User: The target is a CENP-V/GFA domain-containing protein from a Gammaproteobacteria bacterium.

Target sequence: MADQVQGRCLCGAVTFETDAVPTAQILCYCSDCQSVSGGPAYAAYLVPLANVALLSGEVSAFTVTAESGRQNTRKFCTQCGSRVWAEIPELSMASVSGFALPRGHFRPEGLHRAGNAPDWCVLDERLPAFPPEA

Starting nanobody, numbered sequentially along the chain: QVQLVESGGGLVQAGGSLRLSCAASGFTNGFNFLYWYRQAPGKEREWVAAIIMIDDDTEYADSVKGRFTISRDNAKNTVYLQMNSLKPEDTAVYYCYVYQNGHYWGQGTQVTVSA

Here is the predicted structure of the unmutated complex.
């Protein structure tokens, strides 16, 4: 069994647990992620869907169907609105909000769609990007 | 331990096709991104194509878009680069590259396209 890490929403009403070692950790700059986060990127902590367990509190959901046909269901706290994770059942993956996890736990490994970053945003050039940018 | 091995390079006439393979081994937890790069003599190494392993999303450099296709075998840690309508300008050593807690490059495979 992999070790677990516990996460929470802003107000603390929602708590959950997931893998302490993620499948991937990505800063995603796509337009949906920008809309959801209200910033230039979303901190995506990717784990198997089966490995996200709600421990307390209530979440609400919002589902987008991508052009590929894949469902993406974003979960958020009903009290404070904080995003806690998103579910992509067709890939058996969840994208946990990296900043719902303990401080310092999220450490990005790559940049997704970094070409959508605003020109005032400084990117970490040490990280690989998909796609690679000039 | 961790290895990337390219194969499938060779000599081909302009307009021809080749399929390159990149066999990845030693990645105990898998990897998320795989990139193809190429380097022609006297030039800087340049990106060609990339794939995300989670959903098989792909991207291509403008110079190869429509002619090259990246894909993979889900049963194996092998990624392919199908190169069609080859031009002399595609002549280069082709490298696969993975970042997973470090930078891993293959040793490369030579592709030569004759006029």
């Amino acid at each position: 069994m992999a070790d677990q890490v516990q996460g929470r929403c802003l107000c603390g009403a929602v708590t959950f647990e997931t893998d302490a070692v993620p499948t991937a950790q990505i800063l995603c700059y796509c337009s949906d992620c920008q809309s959801v986060s209200g910033g230039p990127a979303y901190a995506a902590y990717l784990v198997p869907l089966a490995n996200v367990a709600l421990l307390s509190g209530e979440v609400s959901a919002f589902t987008v169907t991508a052009e590929s046909g894949r469902q993406n269901t974003r979960k958020f706290c009903t009290q404070c609105g904080s995003r806690v994770w998103a579910e992509i059942p067709e890939l058996s993956m969840a994208s946990v909000s990296g900043f719902a996890l303990p401080r310092g736990h999220f450490r990005p490994e790559g940049l997704h769609r970094a070409g959508n970053a605003p020109d005032w945003c400084v990117l970490d050039e040490r990280l690989p990007a998909f796609p690679p940018e000039a | 331990q961790v290895q990337l091995v390219e194969s499938g390079g060779g000599l081909v006439q302009a307009g021809g096709s080749l399929r390159l393979s990149c066999a990845a081994s030693g990645f105990t937890n898998g990897f998320n991104f795989l990139y193809w790069y190429r380097q022609a003599p006297g030039k800087e190494r340049e990106w060609v194509a990339a794939i995300i392993m989670i959903d098989d999303d792909t991207e291509y450099a403008d110079s190869v878009k429509g002619r090259f296709t990246i894909s993979r075998d889900n049963a194996k840690n092998t990624v392919y680069l199908q190169m069609n309508s080859l031009k002399p300008e595609d002549t280069a050593v082709y490298y696969c590259y993975v970042y997973q807690n470090g930078h891993y490059w293959g040793q490369g495979t030579q592709v030569t396209v004759s006029a």

The structures and binding effects here are a computer model's best guesses, not measurements.

Is it true that I54E would leave predicted binding to the target unaffected?

Expert: No, binding is predicted to drop. The binder's Ile54, in CDR2, rests against Leu46 on a target strand. With glutamate there, the model cannot place the nanobody reliably, so the new contacts are unknown. A charged side chain is probably a poor partner for this nonpolar spot. The starting design remains the baseline.

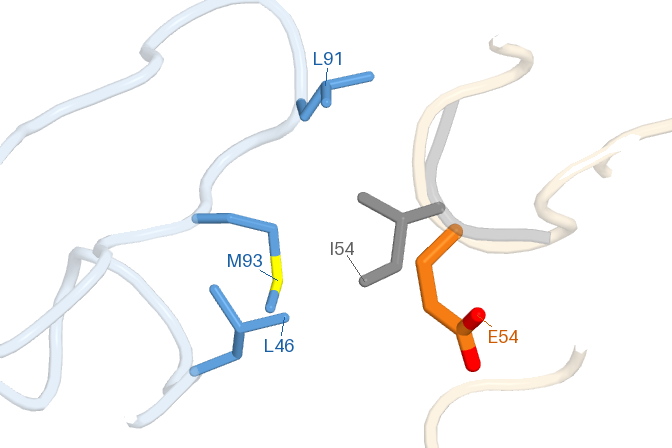
I54E near target Leu46, Leu91 and Met93, with the old side chain gray, the new one orange and the target's residues blue. In every panel, a dashed line is a polar contact in that particular model; the text goes by what most predictions agree on, which may be fewer bonds.

User: Would the F33L variant be expected to bind the target less well than the baseline?

Expert: No, it should bind about as well. Phe33, in CDR1, touches the target's Ile26, Gly110 and Phe130, while the smaller leucine keeps only Phe130. The binder's Tyr35 also loses some packing, and its Asp55 leaves target Arg70 and Leu91. Meanwhile, binder Asn29 gains hydrogen bonds to target Asp19, Thr23 and the Val21 backbone, which may offset those losses. The swap is not kept.

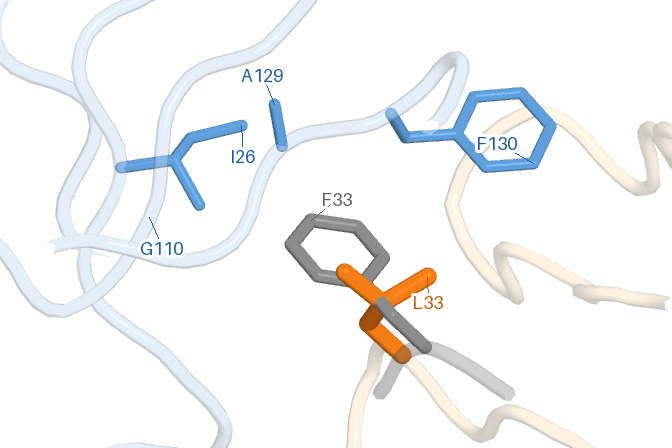
F33L beside target Ile26, Gly110, Ala129 and Phe130.

User: Hypothetically, would Y35R+T58G make this binder worse or better at binding the target?

Expert: Worse, according to the prediction. Tyr35, in CDR1, lies against a target loop at Pro128, Ala129 and Pro132, and hydrogen-bonds to the Ala129 backbone. Thr58, in CDR2, only grazes target Phe130. The variant has no dependable modelled arrangement. Trading a flat ring for a flexible, charged arginine beside prolines is the likelier cause, but glycine could also loosen CDR2. Neither swap is kept.

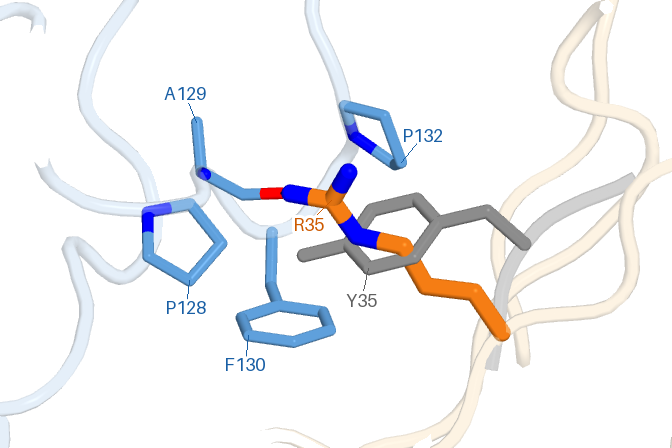
Y35R with target Pro128, Ala129, Phe130 and Pro132.

User: Can you tell me whether predicted binding gets worse or better with Y99K?

Expert: Better, most likely. Tyr99, in CDR3, touches only the target's Pro128. Lysine runs along Arg126, Leu127 and Pro128 and hydrogen-bonds to the Glu125 backbone. Its long carbon chain and polar tip seem well suited to following this loop and meeting an exposed backbone oxygen. The gain comes even though binder Asn32 leaves target Ala24 and binder Tyr35 loses its packing against Ala129. Y99K enters the baseline.

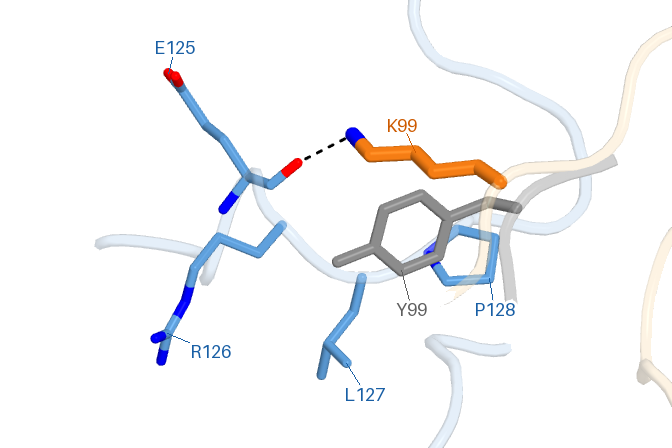
Y99K along target Glu125, Arg126, Leu127 and Pro128, with the old binder laid onto the new pose.

User: What's the binding verdict on K99V?

Expert: Unfavorable: weaker predicted binding. Valine keeps the contact with target Pro128 but gives up Arg126, Leu127 and the hydrogen bond to the Glu125 backbone. It is short and has no polar group, which plausibly explains both kinds of loss. Lys99 stays.

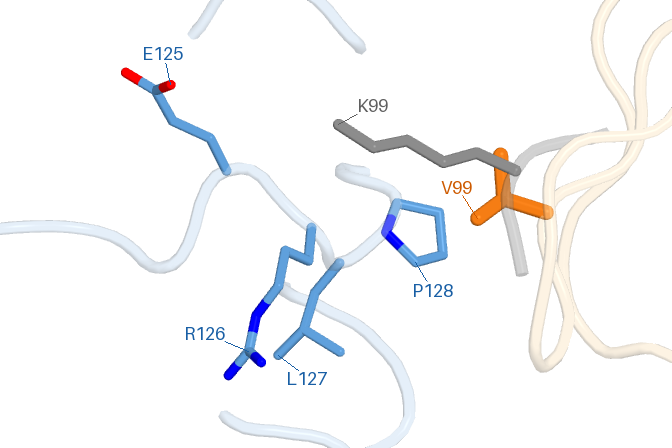
K99V next to target Glu125, Arg126, Leu127 and Pro128.

User: Is it true that Y35L+D55G would leave predicted binding unaffected?

Expert: No, binding is predicted to drop sharply. In the baseline, binder Tyr35 sits against target Pro128 and Pro132 and bonds to the Ala129 backbone. Asp55, in CDR2, forms a salt bridge with target Arg70 and touches Leu91, on a helix. Leucine cannot supply tyrosine's hydrogen bond, and glycine has no side chain at all. The model finds no trustworthy placement for this variant, and the blame cannot be divided between the swaps. Both are dropped.

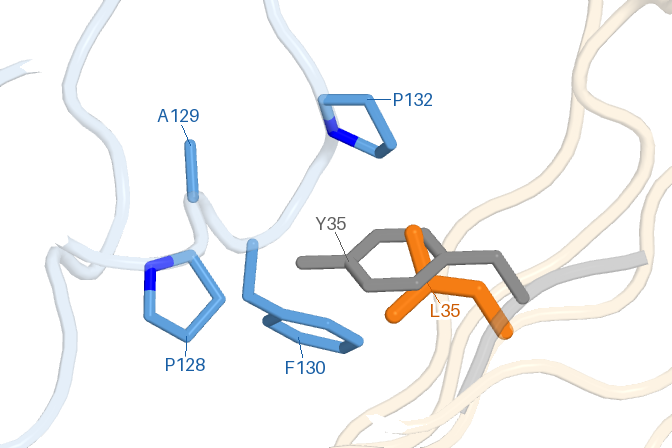
Y35L beside target Pro128, Ala129, Phe130 and Pro132.

User: Would the N32L variant be expected to bind less well than the baseline?

Expert: No, it is predicted to bind far better. Asn32, in CDR1, hydrogen-bonds to the target's Glu109 in the baseline, and leucine rests against that same residue instead. Elsewhere, binder Phe33 loses target Gly110, and binder Asp57 loses target Phe130. Covering nonpolar surface may be worth more here than a hydrogen bond that water can also supply, though the contacts do not explain so large a gain. N32L joins Y99K in the baseline.

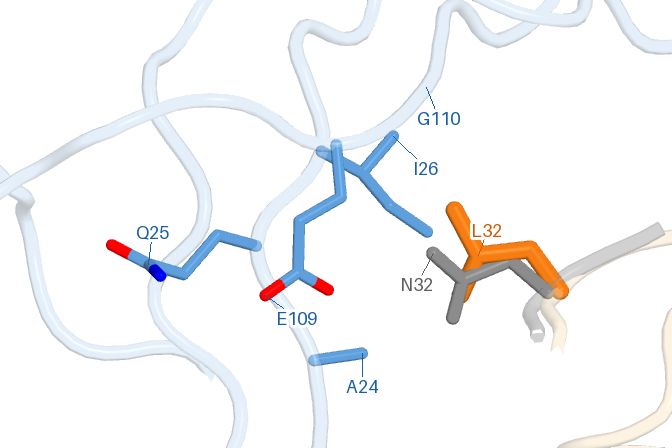
N32L among target Ala24, Gln25, Ile26, Glu109 and Gly110.

User: Hypothetically, would D57N make this binder worse or better?

Expert: Neither, going by the prediction. Asp57, in CDR2, forms a salt bridge with the target's Arg113. The neutral asparagine loses it and merely brushes target Phe130. That bridge therefore seems dispensable, perhaps because the binder's Glu59 also pairs with Arg113. The baseline keeps Asp57.

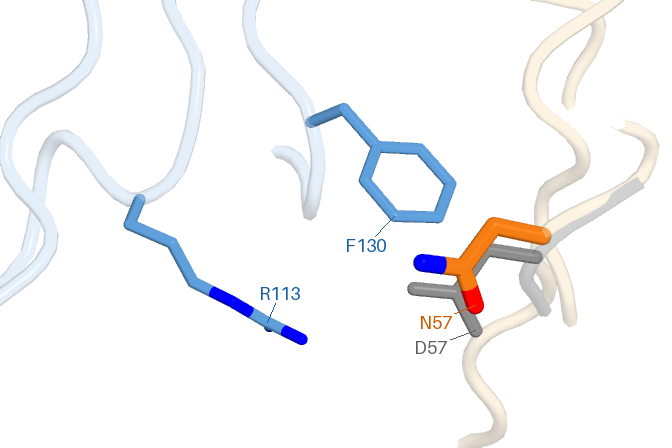
D57N near target Arg113 and Phe130.

User: Can you tell me whether predicted binding gets worse or better with E59L?

Expert: Much worse, most likely. Glu59, in CDR2, lies against the target's Arg113, Phe130 and Pro131 and forms a salt bridge with Arg113. Leucine preserves the Phe130 and Pro131 contacts but loses the arginine entirely. This suggests that the acid at 59 matters much more than the one at 57, even though they share a partner. Glu59 stays.

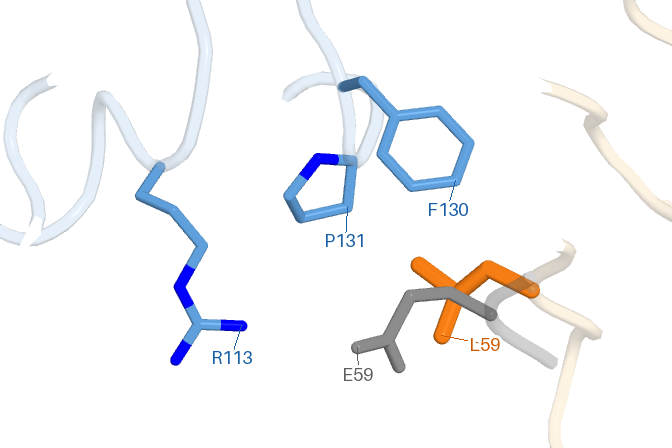
E59L with target Arg113, Phe130 and Pro131.

User: What's the binding verdict on K99H?

Expert: Indifferent: no real change is predicted. Like lysine, histidine lies along the target's Arg126, Leu127 and Pro128, although its backbone hydrogen bond goes to Arg126 instead of Glu125. What seems to count is following the loop and bonding to its backbone, which tyrosine and valine both fail to do. The baseline retains Lys99.

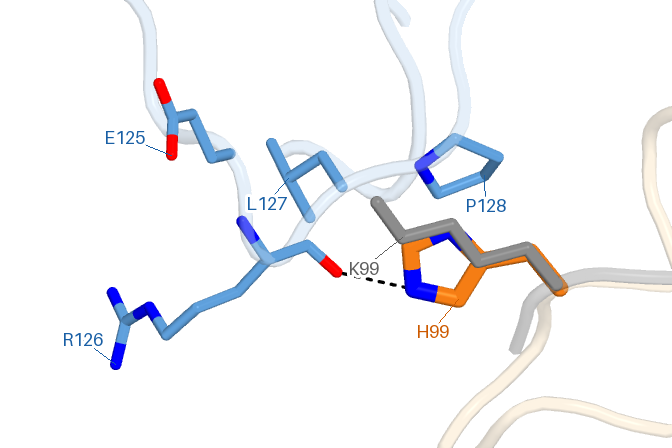
K99H along target Glu125, Arg126, Leu127 and Pro128.

User: Is it true that I54F+D57E would leave predicted binding unaffected?

Expert: No, binding is predicted to rise. In this baseline, binder Ile54 touches only target Ala24, whereas phenylalanine spans Ala24, Ile26 and Leu46, a nonpolar patch on the strands. The longer Glu57 keeps aspartate's salt bridge with target Arg113, adds a hydrogen bond to His112 and reaches Phe130. Binder Asp55 loses its bridge to target Arg70. Both swaps add contacts, so neither can take the credit alone, and both enter the baseline.

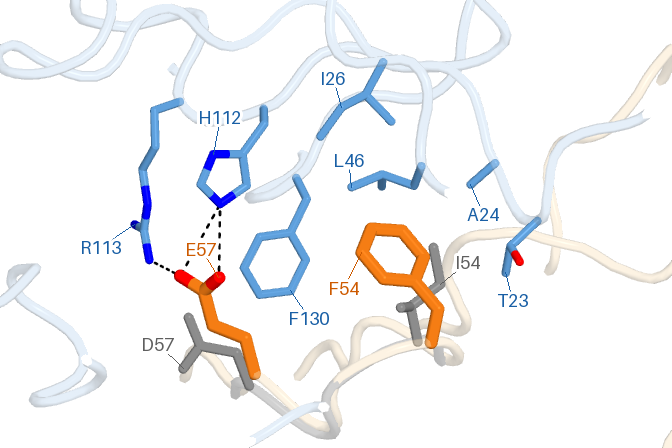
I54F+D57E with target Thr23, Ala24, Ile26, Leu46, His112, Arg113 and Phe130.

User: Would the Y35F+I51A variant be expected to bind less well than the baseline?

Expert: Yes, the prediction is weaker binding. Phenylalanine at 35 still touches target Pro132, but without tyrosine's hydroxyl it loses the hydrogen bond to the Ala129 backbone. Position 51, in CDR2, hardly meets target Phe130 as either isoleucine or alanine. Binder Asp56 gains a salt bridge with target Arg70. The missing hydrogen bond is a plausible cause of the decline, though shrinking Ile51 could also weaken the nanobody's own packing. Neither swap is kept.

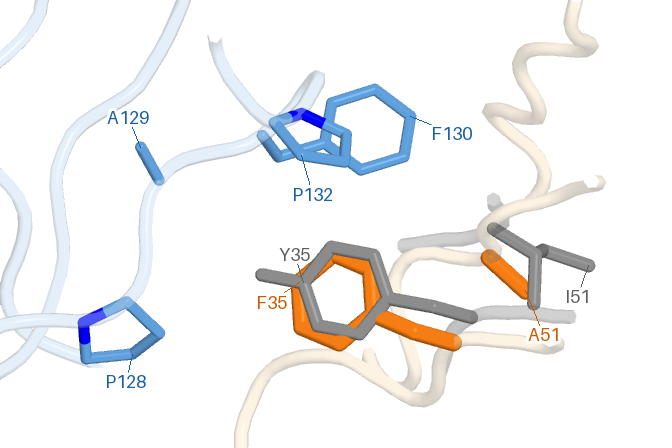
Y35F+I51A near target Pro128, Ala129, Phe130 and Pro132.

User: Hypothetically, would D55S make this binder worse or better?

Expert: Neither better nor worse, as modelled. Binder Asp55 now only rests against target Leu91. Serine keeps that contact and adds a hydrogen bond from its own backbone to target Arg70. A negative charge appears unnecessary here, which fits the earlier loss of the salt bridge in a variant that still improves. Asp55 remains in the baseline.

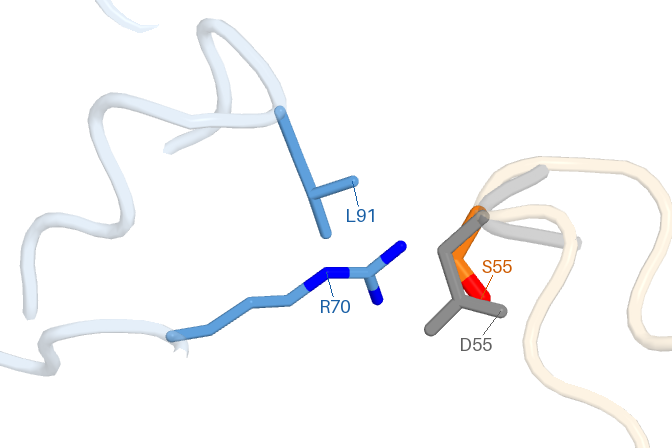
D55S beside target Arg70 and Leu91.

User: Can you tell me whether predicted binding gets worse or better with E57S+K99L?

Expert: Far worse, most likely, and the nanobody sits differently on the target. Ser57 makes only a hydrogen bond to target Arg113, giving up glutamate's salt bridge and its contacts with His112 and Phe130. Leu99 leaves the target's Glu125 to Pro128 stretch and touches Glu109 instead. Like valine, leucine has no polar group to offer that loop's backbone. With two swaps and a changed pose, though, neither can be singled out. Both are dropped.

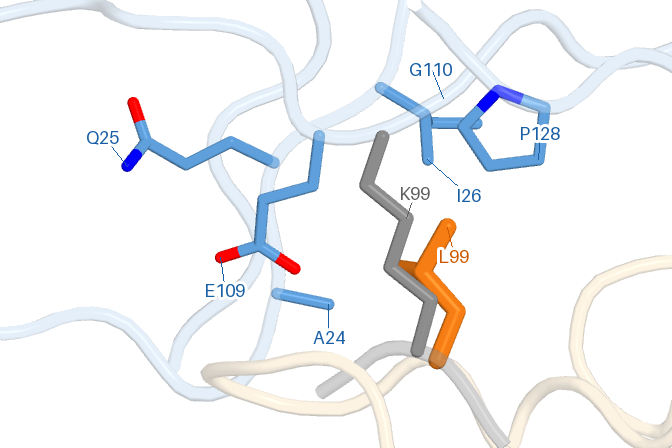
K99L with target Ala24, Gln25, Ile26, Glu109, Gly110 and Pro128, with the old binder laid onto the new pose.

User: What's the binding verdict on I52G+F54S?

Expert: Unfavorable: much weaker predicted binding. Ile52, in CDR2, presses against target Phe130, which glycine scarcely reaches. Ser54 makes no lasting contact, abandoning Ala24, Ile26 and Leu46. The binder's Trp47 also loses target Pro131, Asp55 loses Leu91, and Glu57 loses its bridge to Arg113. New contacts from binder Ala50 to target Pro132 and from binder Met53 to Leu46 do not compensate. Removing two bulky nonpolar side chains together probably undermines the fit of CDR2. The baseline stands.

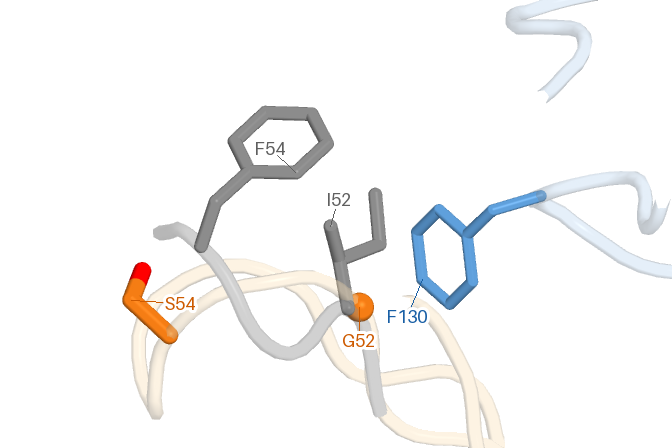
F54S+I52G near target Phe130, with the old binder laid onto the new pose.

User: Which design comes out best, and what does this target want from a binder?

Expert: The best carries N32L+I54F+D57E+Y99K. It is predicted to bind far better than the starting design, and its interface is modelled with confidence.

Its sequence is: QVQLVESGGGLVQAGGSLRLSCAASGFTNGFLFLYWYRQAPGKEREWVAAIIMFDDETEYADSVKGRFTISRDNAKNTVYLQMNSLKPEDTAVYYCYVKQNGHYWGQGTQVTVSA

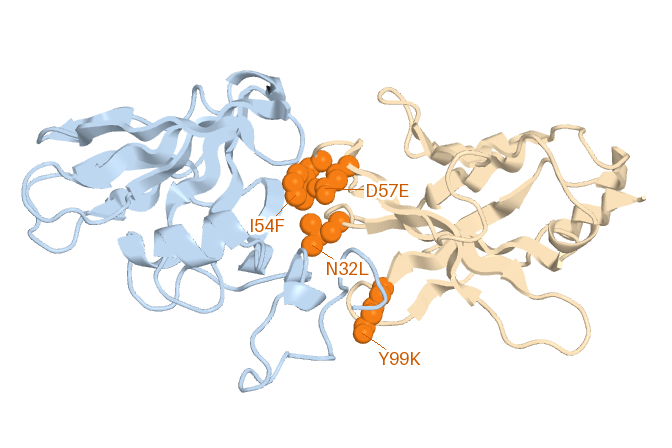
The whole final complex, with the target pale blue, the binder pale orange and the side chains that differ from the start as orange spheres.

The predictions favor close coverage of the target loop from Glu125 to Pro132. The binder's Phe33, Ala50, Ile52, Glu57 and Glu59 gather around target Phe130, while framework Trp47 meets Pro131 and Pro132. Tyrosine looks like the choice at binder position 35, where it bonds to the Ala129 backbone, although every replacement comes paired with another swap. Position 99 favors a side chain that follows the loop and bonds to its backbone, as lysine and histidine do.

On the neighboring surface, the predictions favor nonpolar bulk: leucine at binder position 32 against target Ala24 and Glu109, and phenylalanine at 54 across Ala24, Ile26 and Leu46. For target Arg113, they favor an acid at binder position 59. Glu57 adds contacts there, but its benefit cannot be separated from that of Phe54. There is some latitude elsewhere, since leucine at 33, serine at 55 and asparagine in place of Asp57 each make little predicted difference.

The predictions argue against a negative charge at 54, stripping bulk from 52 and 54 together, a purely nonpolar side chain at 59 or 99, and giving up Tyr35.